# Mutating a minibinder against an archaeal DUF424 protein

The target was a DUF424 domain-containing protein from Archaea, possibly a single domain of a longer chain. Its binding site was a broad surface formed mostly by strands, with a short helical stretch and several loops alongside.

Target sequence: MITMKVTNINGEILLAAADSELVGREFRSGRLHINVKPEFYGEMKVSDETFLSTMNICTIANLVGRHVIDLAIKANFIDPENVINIGDVPHAQMARMPE

Starting binder, an 82-residue minibinder: MKSFSELKKELLEEAKEKAEELLENASEETKEKIKEAYTYLKNFIETYRDDPGGSSSSENKKLSGTISTIRYAIKRVFKRFQ

Modelled complex:
């Protein structure tokens, strides 16, 4: 399951999405750690298809978890080189760059 | 040379300053949108916490890409209020 929150700022679609089992947890590796905050990643559970449709319309995204990251890579929304692992938990941020 | 933690702090201050400038002249409806935008950006910037002492050069390379993404996100989001 995927948990996500969509924020619409005057037409700019901002996404935060996480593997649902990670929401509310904190992970640490070395000096880096991540807190998968429910107030940021939301509480709405969605299908893979709904997540991917949302990725297609958003311009800024914050993604955490193996499942969401693998889906986003497969669909070419993010570059695997930009994934940062906090222990076993992958995370990536996306922003569409101007030409 | 600035650390990842220092760069994040500067970006958060930039986002805060931009939000404060917009709030001074905003209608109540627009104020709510500005606050929502800042809240998203704050969480976007603070996703990674970096403990004191900085990070290795390998981590800095990946984190440099993260800084660039954050800079662009701040600019793009606040541009929607111009």
């Amino acid at each position: 399951m995927i948990t996500m929150k969509v924020t619409n700022i005057n037409g700019e679609i901002l996404l935060a999405a996480a593997d649902s089992e990670l929401v509310g947890r904190e992970f640490r590796s070395g000096r880096l750690h991540i807190n998968v905050k429910p107030e940021f990643y939301g509480e709405m559970k969605v299908s893979d298809e709904t997540f991917l449709s949302t990725m297609n319309i958003c311009t800024i995204a914050n993604l955490v978890g193996r499942h969401v990251i693998d889906l986003a890579i497969k669909a070419n929304f993010i570059d695997p080189e930009n994934v940062i692992n906090i222990g076993d938990v992958p995370h990536a941020q996306m922003a569409r760059m101007p030409e | 040379m600035k650390s990842f933690s220092e760069l994040k702090k500067e970006l958060l201050e930039e986002a805060k300053e931009k939000a404060e400038e917009l709030l001074e002249n905003a209608s109540e409806e627009t104020k709510e949108k500005i606050k929502e935008a800042y809240t998203y950006l704050k969480n976007f910037i603070e996703t990674y916490r970096d403990d004191p002492g900085g990070s290795s050069s390998s981590e800095n390379k990946k984190l440099s890409g993260t800084i660039s993404t954050i800079r662009y996100a701040i600019k793009r989001v606040f541009k929607r209020f111009q």

Binder helices 2 and 3 lay across a largely nonpolar patch that included target I9, L14, F40 and I60. Between these helices, a short binder strand and a loop ran beside target R31 to H33.

All structures and binding effects were computed by a model, and none was measured. Each trial was compared with the template, the best design up to that point.

## The strand and its surroundings

Trial 1 made G54A at a binder loop glycine that grazed target R31. No change in binding was predicted. Alanine also only brushed R31, so its methyl group apparently added little.

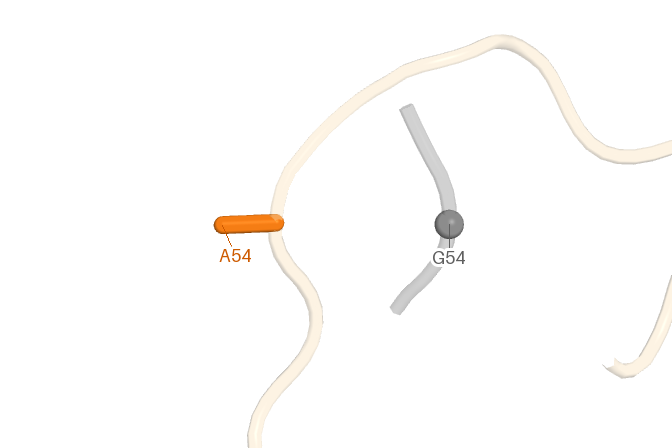
G54A with no target residue near enough to draw, the old binder overlaid on the new pose; close-ups show old side chains in gray, new ones in orange and target residues in blue. In every panel, a dashed line is a polar contact in that particular model; the text counts only contacts that most of the models share.

Trial 2 combined G53D, S68W and V77W. Binder G53 and S68 had no stable contacts, while V77 rested on target L14. The result was a large predicted loss. The model could not place this binder with confidence, so its contacts offered no explanation, although tryptophan may have been too bulky for a valine's space.

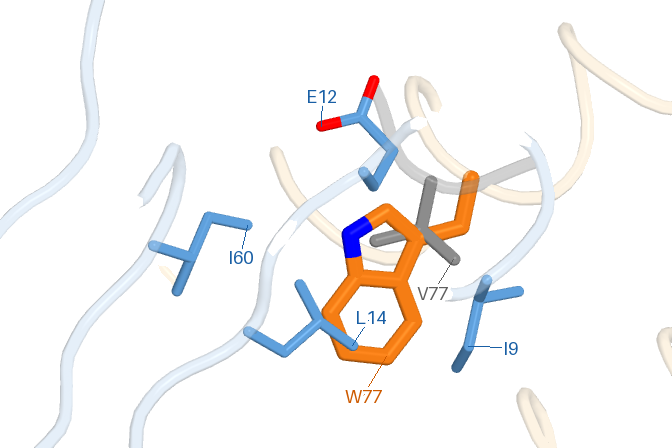
V77W with target I9, E12, L14 and I60.

Trial 3 introduced R49N, D50N and F81L. Binder R49 had formed a backbone hydrogen bond with target H33, D50 had touched target L32, and F81 had met target I9. The set was computed to be neutral. The replacements kept these contacts, suggesting that the strand relied more on backbone pairing than on charge.

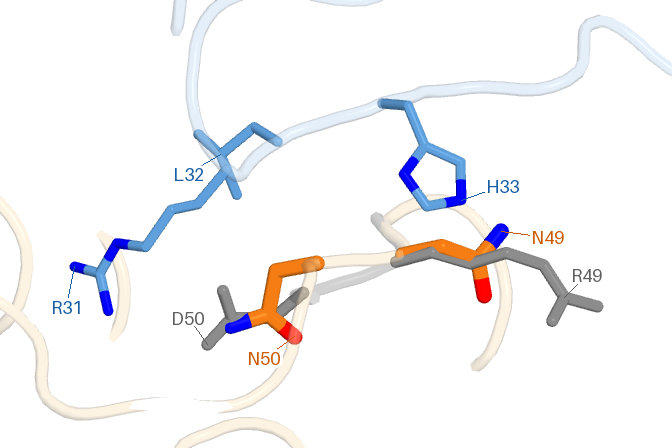
R49N and D50N with target R31, L32 and H33.

Trial 4 tested Y48V in the binder strand, where tyrosine had packed against target I84, I86 and H91 and hydrogen-bonded to H91. The mutation was computed to be favorable and entered the template. Valine kept only the packing against H91, so added contact could not explain the gain. Its β-branched side chain may have suited the strand conformation better.

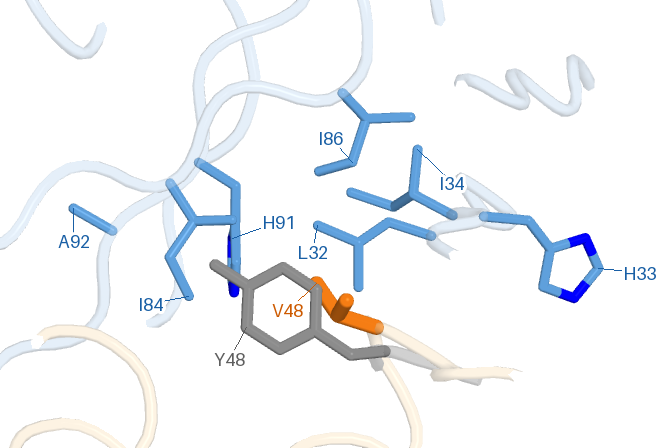
Y48V with target L32, H33, I34, I84, I86 and H91.

## The two contact helices

Trial 5 made K33R, R76I and V77F. Binder K33 had skimmed target N8 to N10, R76 had formed a salt bridge with target E12, and V77 had touched target L14. Together they gave a large predicted loss. R33 remained peripheral, and F77 reached target I60, but I76 could not pair with the charge of E12. Binder Y40 also lost its hydrogen bond to the target L15 backbone. The missing salt bridge or crowding at 77 could have been responsible.

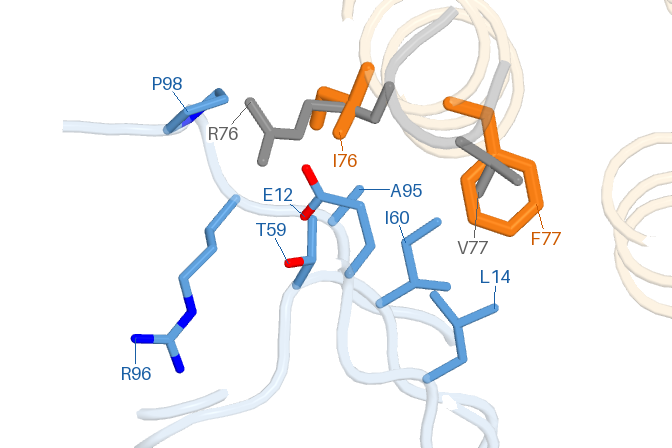
R76I and V77F with target E12, L14, T59, I60 and P98.

Trial 6 combined E36W, E59K and A73I. Binder E36 had lain against target T7 and I9, E59 had grazed target R31, and A73 had sat on target I60. This was computed to be strongly unfavorable. W36 touched only T7, K59 made no lasting contact, and I73 extended to target A95, while nearby binder T69 and Y72 lost some packing. The larger side chains may have disturbed how the helices sat, but no single mutation could be blamed.

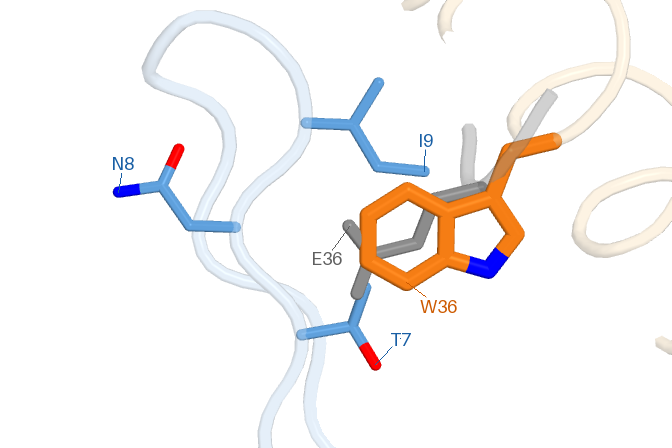
E36W with target T7, N8 and I9.

Trial 7 introduced A37M, G54D and T66Y. Binder A37 had touched target I9, the G54 backbone had bonded to target R31, and T66 had scarcely reached target I84 and Q93. Predicted binding stayed level. M37 added target E12 and L14, D54 kept the backbone bond, and Y66 packed against I84 and Q93 and hydrogen-bonded to target H91. Binder Y40 lost its hold on target L15, however, which may have offset these additions.

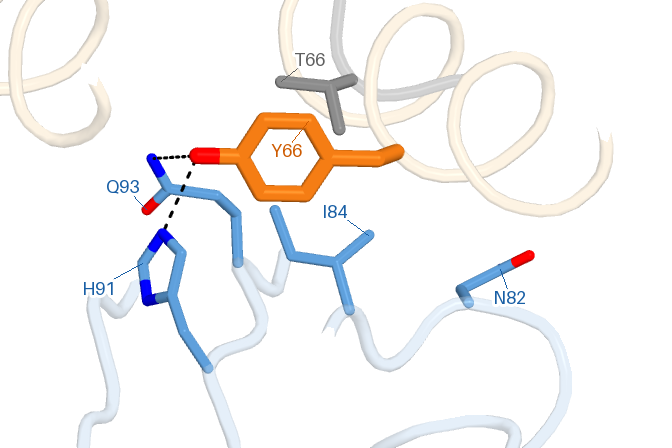
T66Y with target I84, H91 and Q93.

Trial 8 made R80S near the end of binder helix 3. The arginine had lain along target N10 to E12, hydrogen-bonding to N10 and forming a salt bridge with E12. A predicted gain followed, and S80 joined the template. Serine still bonded to N10, while binder R76 gained a hydrogen bond to the target M97 backbone. A small polar residue may have fitted this turn better, with R76 still available to pair with E12.

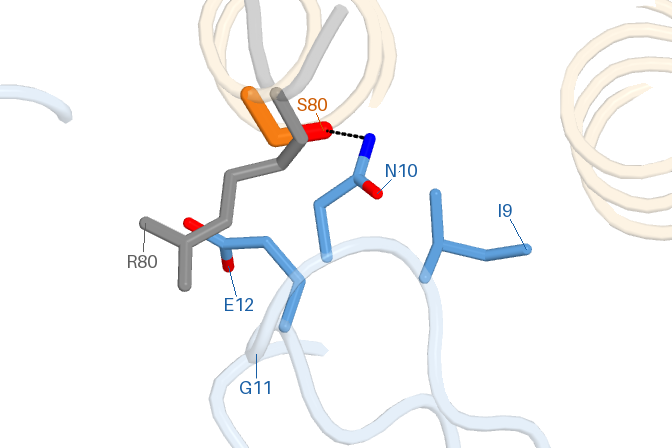
R80S with target I9, N10, G11 and E12.

Trial 9 tested N43G in binder helix 2, where asparagine had packed against target F40. The mutation was computed to be unfavorable. Glycine hardly reached the ring, and it also tends to destabilize helices. Either effect could have mattered in this template.

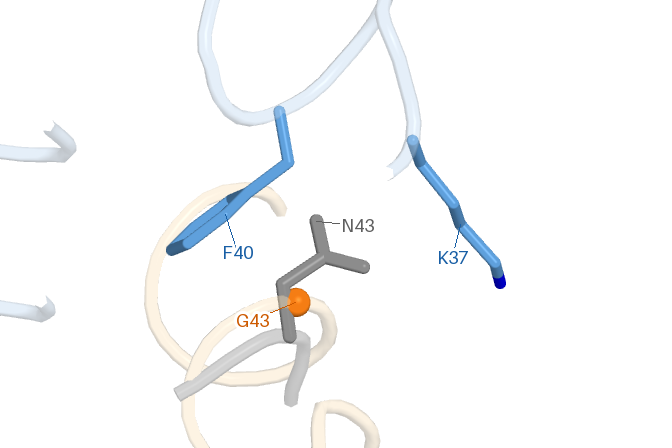
N43G with target K37 and F40.

Trial 10 combined F44M, E59Q and T66L. Binder F44 had packed against target I60, N62 and Q93, E59 had no stable contact, and T66 had only brushed target I84 and Q93. The combination gave a predicted gain, and all three mutations were carried forward. M44 kept I60 and Q93, Q59 hydrogen-bonded to the target N85 backbone, and L66 packed against I84 and Q93. Binder E46 also formed a salt bridge with target K37. Leucine's longer nonpolar side chain and glutamine's amide were plausible contributors, but their effects were not separated.

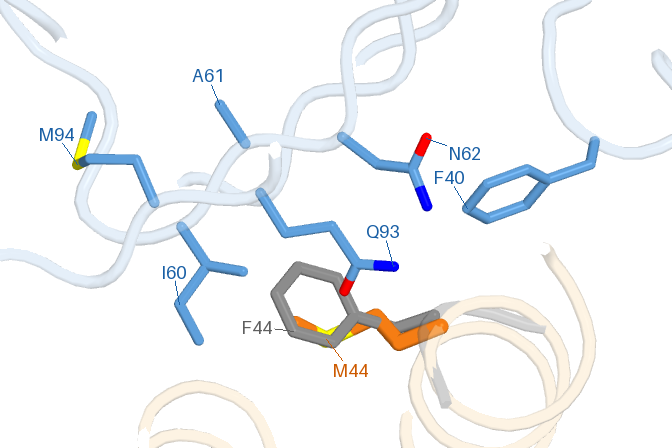
F44M with target F40, I60, N62 and Q93.

## The central patch and the rim

Trial 11 made Y40F, G54P and F81L. Binder Y40 had packed against target L14, L15, F40 and I60, and had hydrogen-bonded to the L15 backbone. Binder G54 had grazed target R31, and F81 had touched target I9 and N10. The model predicted neither gain nor loss. Binder F40 kept most of the packing without the hydrogen bond, P54 made no stable contact, and L81 retained I9. The tyrosine hydroxyl therefore appeared dispensable.

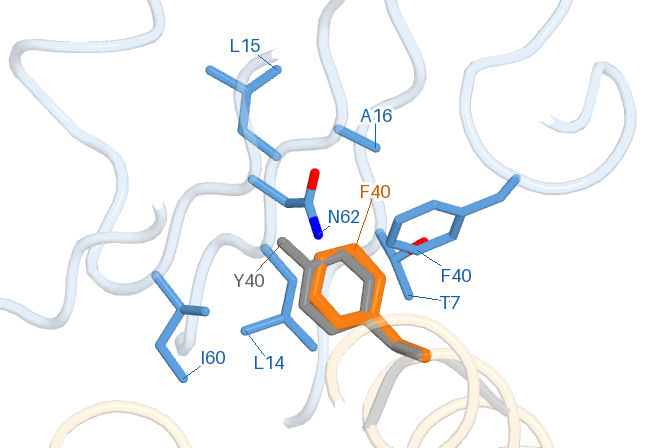
Binder Y40F with target L14, L15, F40 and I60.

Trial 12 tested D51E. The binder's aspartate had paired with target R31 through its backbone and hydrogen-bonded to target H33. Lengthening it was computed to make little difference. Glutamate packed against H33 instead and preserved the backbone pairing, probably the more important interaction.

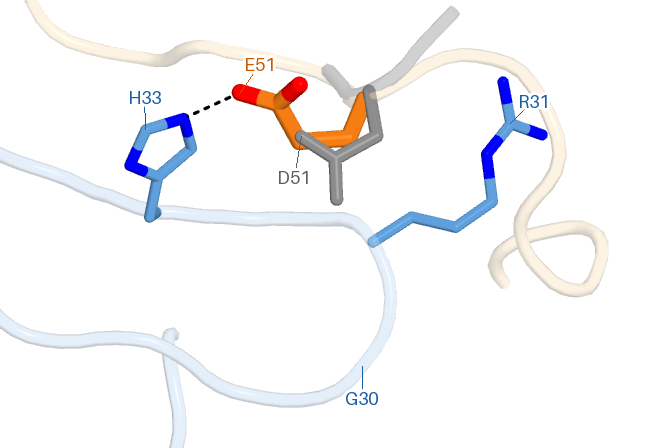
D51E with target G30, R31 and H33.

Trial 13 combined L63V, R76A and S80D. Binder L63 had lightly touched target L32 and I84, R76 had bonded to target E12 and the R96 backbone, and S80 had bonded to target N10. The predicted loss was large. V63 remained marginal, A76 barely reached E12, and D80 gave up the N10 bonds while placing a negative charge near E12. Replacing attraction to this glutamate with repulsion was a likely cause, consistent with the loss of R76 in trial 5.

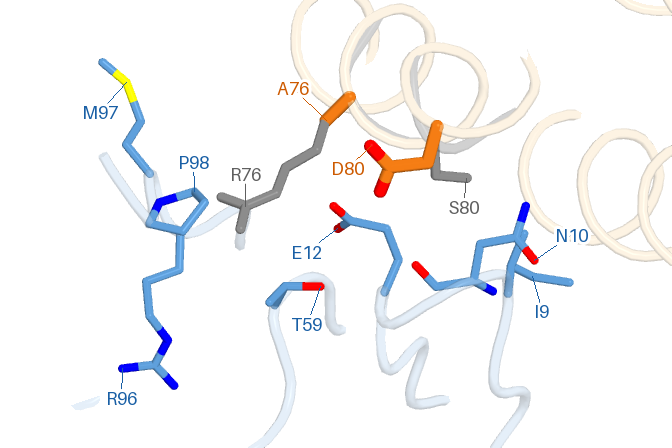
R76A and S80D with target N10, E12, T59 and R96.

Trial 14 applied N43G to the newer template, where binder N43 still lay against target F40. This time the mutation was computed to be neutral. Glycine only skimmed target F40 and N62, but binder T47 gained a backbone hydrogen bond with target N35. That bond may have compensated, so the cost seen in trial 9 seemed to depend on context.

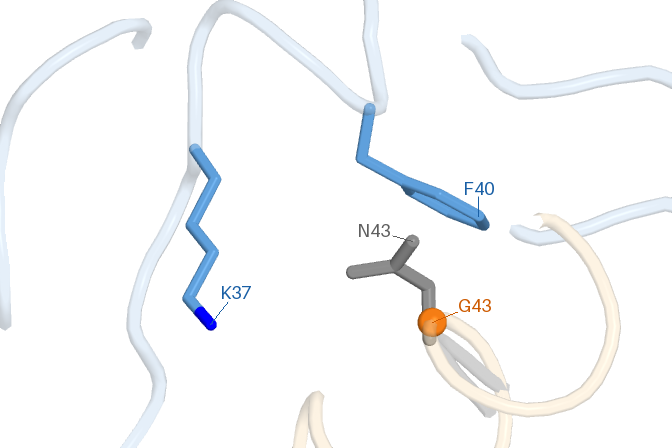
N43G with target K37 and F40.

Trial 15 made I67V at a binder helix 3 position with no stable target contact. Predicted binding was essentially unchanged. Valine also stayed clear of the target, which probably explained the tolerance.

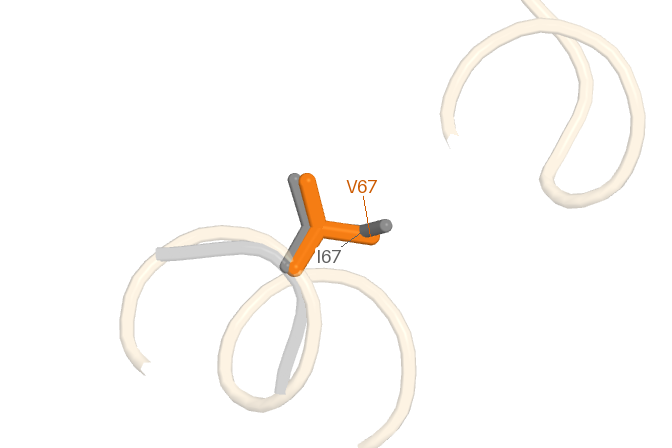
I67V, with no target residue near enough to draw.

Trial 16 introduced Y40S, V48L and S55D. Binder Y40 had covered the patch around target L14 and I60, V48 had touched target H91, and S55 had no lasting contact. The set was computed to be highly unfavorable. L48 added target L32, I84 and I86, and the D55 backbone bonded to target R31, but S40 touched only target I9. Removing the central ring probably left the patch poorly filled. Leucine may also have contributed, since it restored contacts shed in the favorable Y48V mutation.

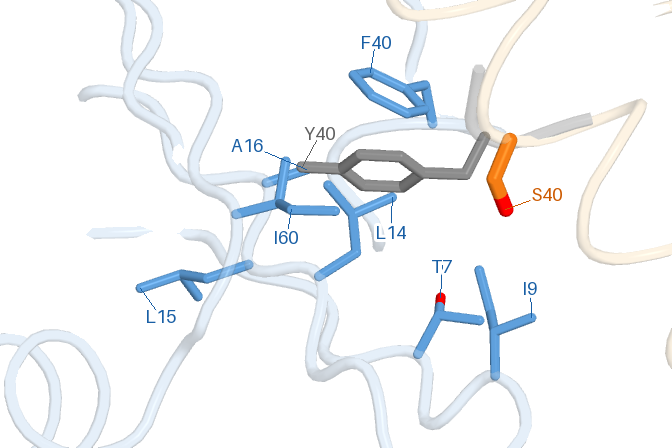
Binder Y40S with target I9, L14, L15, F40 and I60.

Trial 17 combined Y40F, N43G and D51E. Binder Y40 had occupied the central patch, N43 had met target F40, and D51 had bonded to target R31 and H33. No net change was predicted. Phenylalanine retained the tyrosine's packing partners, G43 made only faint contact, and E51 kept the backbone pairing. This again suggested that the ring at 40 mattered more than its hydroxyl.

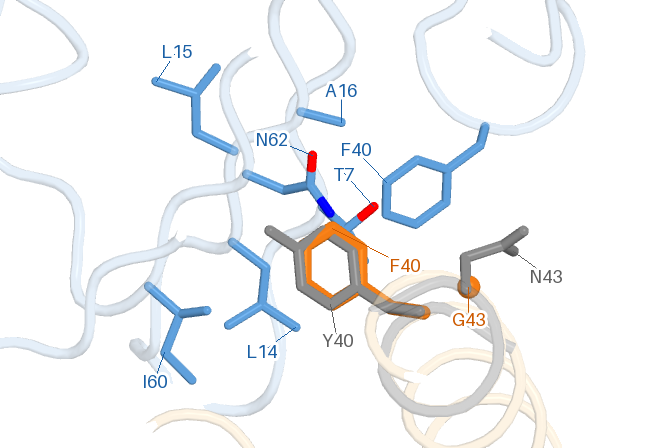
Binder Y40F and N43G with target L14, L15, F40 and I60.

Trial 18 tested F81L alone, at the binder residue touching target I9 and N10. It was computed to be neutral. Leucine kept I9, although binder S80 lost a hydrogen bond to N10. An aliphatic side chain evidently served about as well as a ring here.

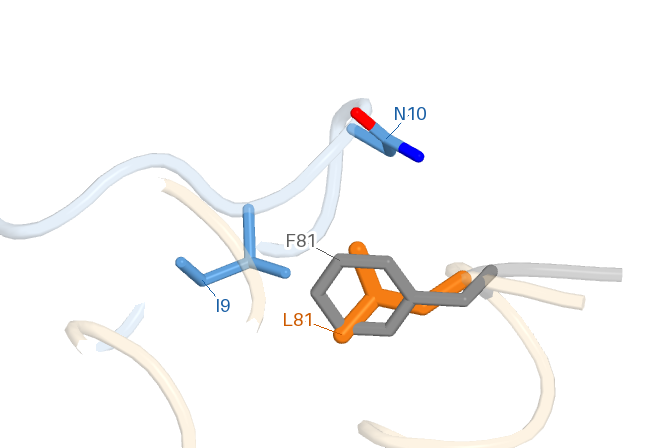
F81L with target I9 and N10.

## The interface as a whole

The best design was the template from trial 10, carrying F44M, Y48V, E59Q, T66L and R80S. It showed a large predicted gain over the starting binder, and its interface was modelled with confidence.

Final binder: MKSFSELKKELLEEAKEKAEELLENASEETKEKIKEAYTYLKNMIETVRDDPGGSSSSQNKKLSGLISTIRYAIKRVFKSFQ

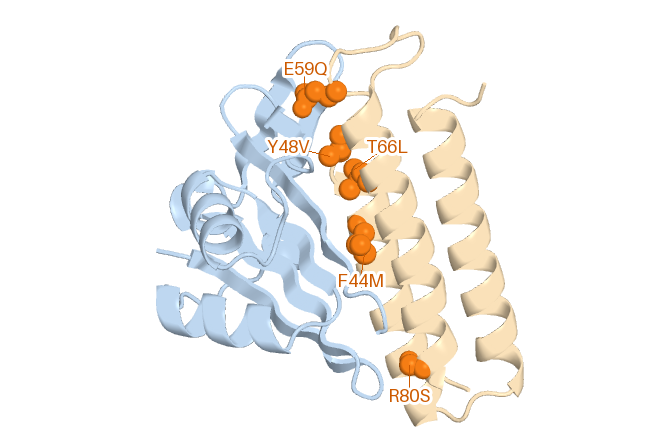
The final complex, with the target in pale blue, the binder in pale orange and the side chains that differ from the start as orange spheres.

The predictions favored an aromatic ring at binder position 40, over target L14, L15, F40 and I60, and arginine at 76, paired with target E12. Both preferences were inferred from combined mutations. Single mutations supported valine over tyrosine at binder 48, beside target H91, and serine over arginine at 80, beside target N10. Binder M44, Q59 and L66 were favored as a group, supplying nonpolar packing against target I60, I84 and Q93 and a hydrogen bond to the N85 backbone. Binder positions 49 to 51 tolerated the substitutions tried, all of which preserved backbone pairing with target R31 and H33, and position 81 accepted either phenylalanine or leucine.

The changes to avoid, each seen only in combinations with large predicted losses, were a small residue at binder 40, an uncharged one at 76, an acidic one at 80 and added bulk at 36, 73 or 77. Glycine at 43 offered no predicted benefit and was unfavorable in one template. Overall, the predictions favored a filled central patch, a positive partner for target E12 and compact side chains at binder 48 and 80.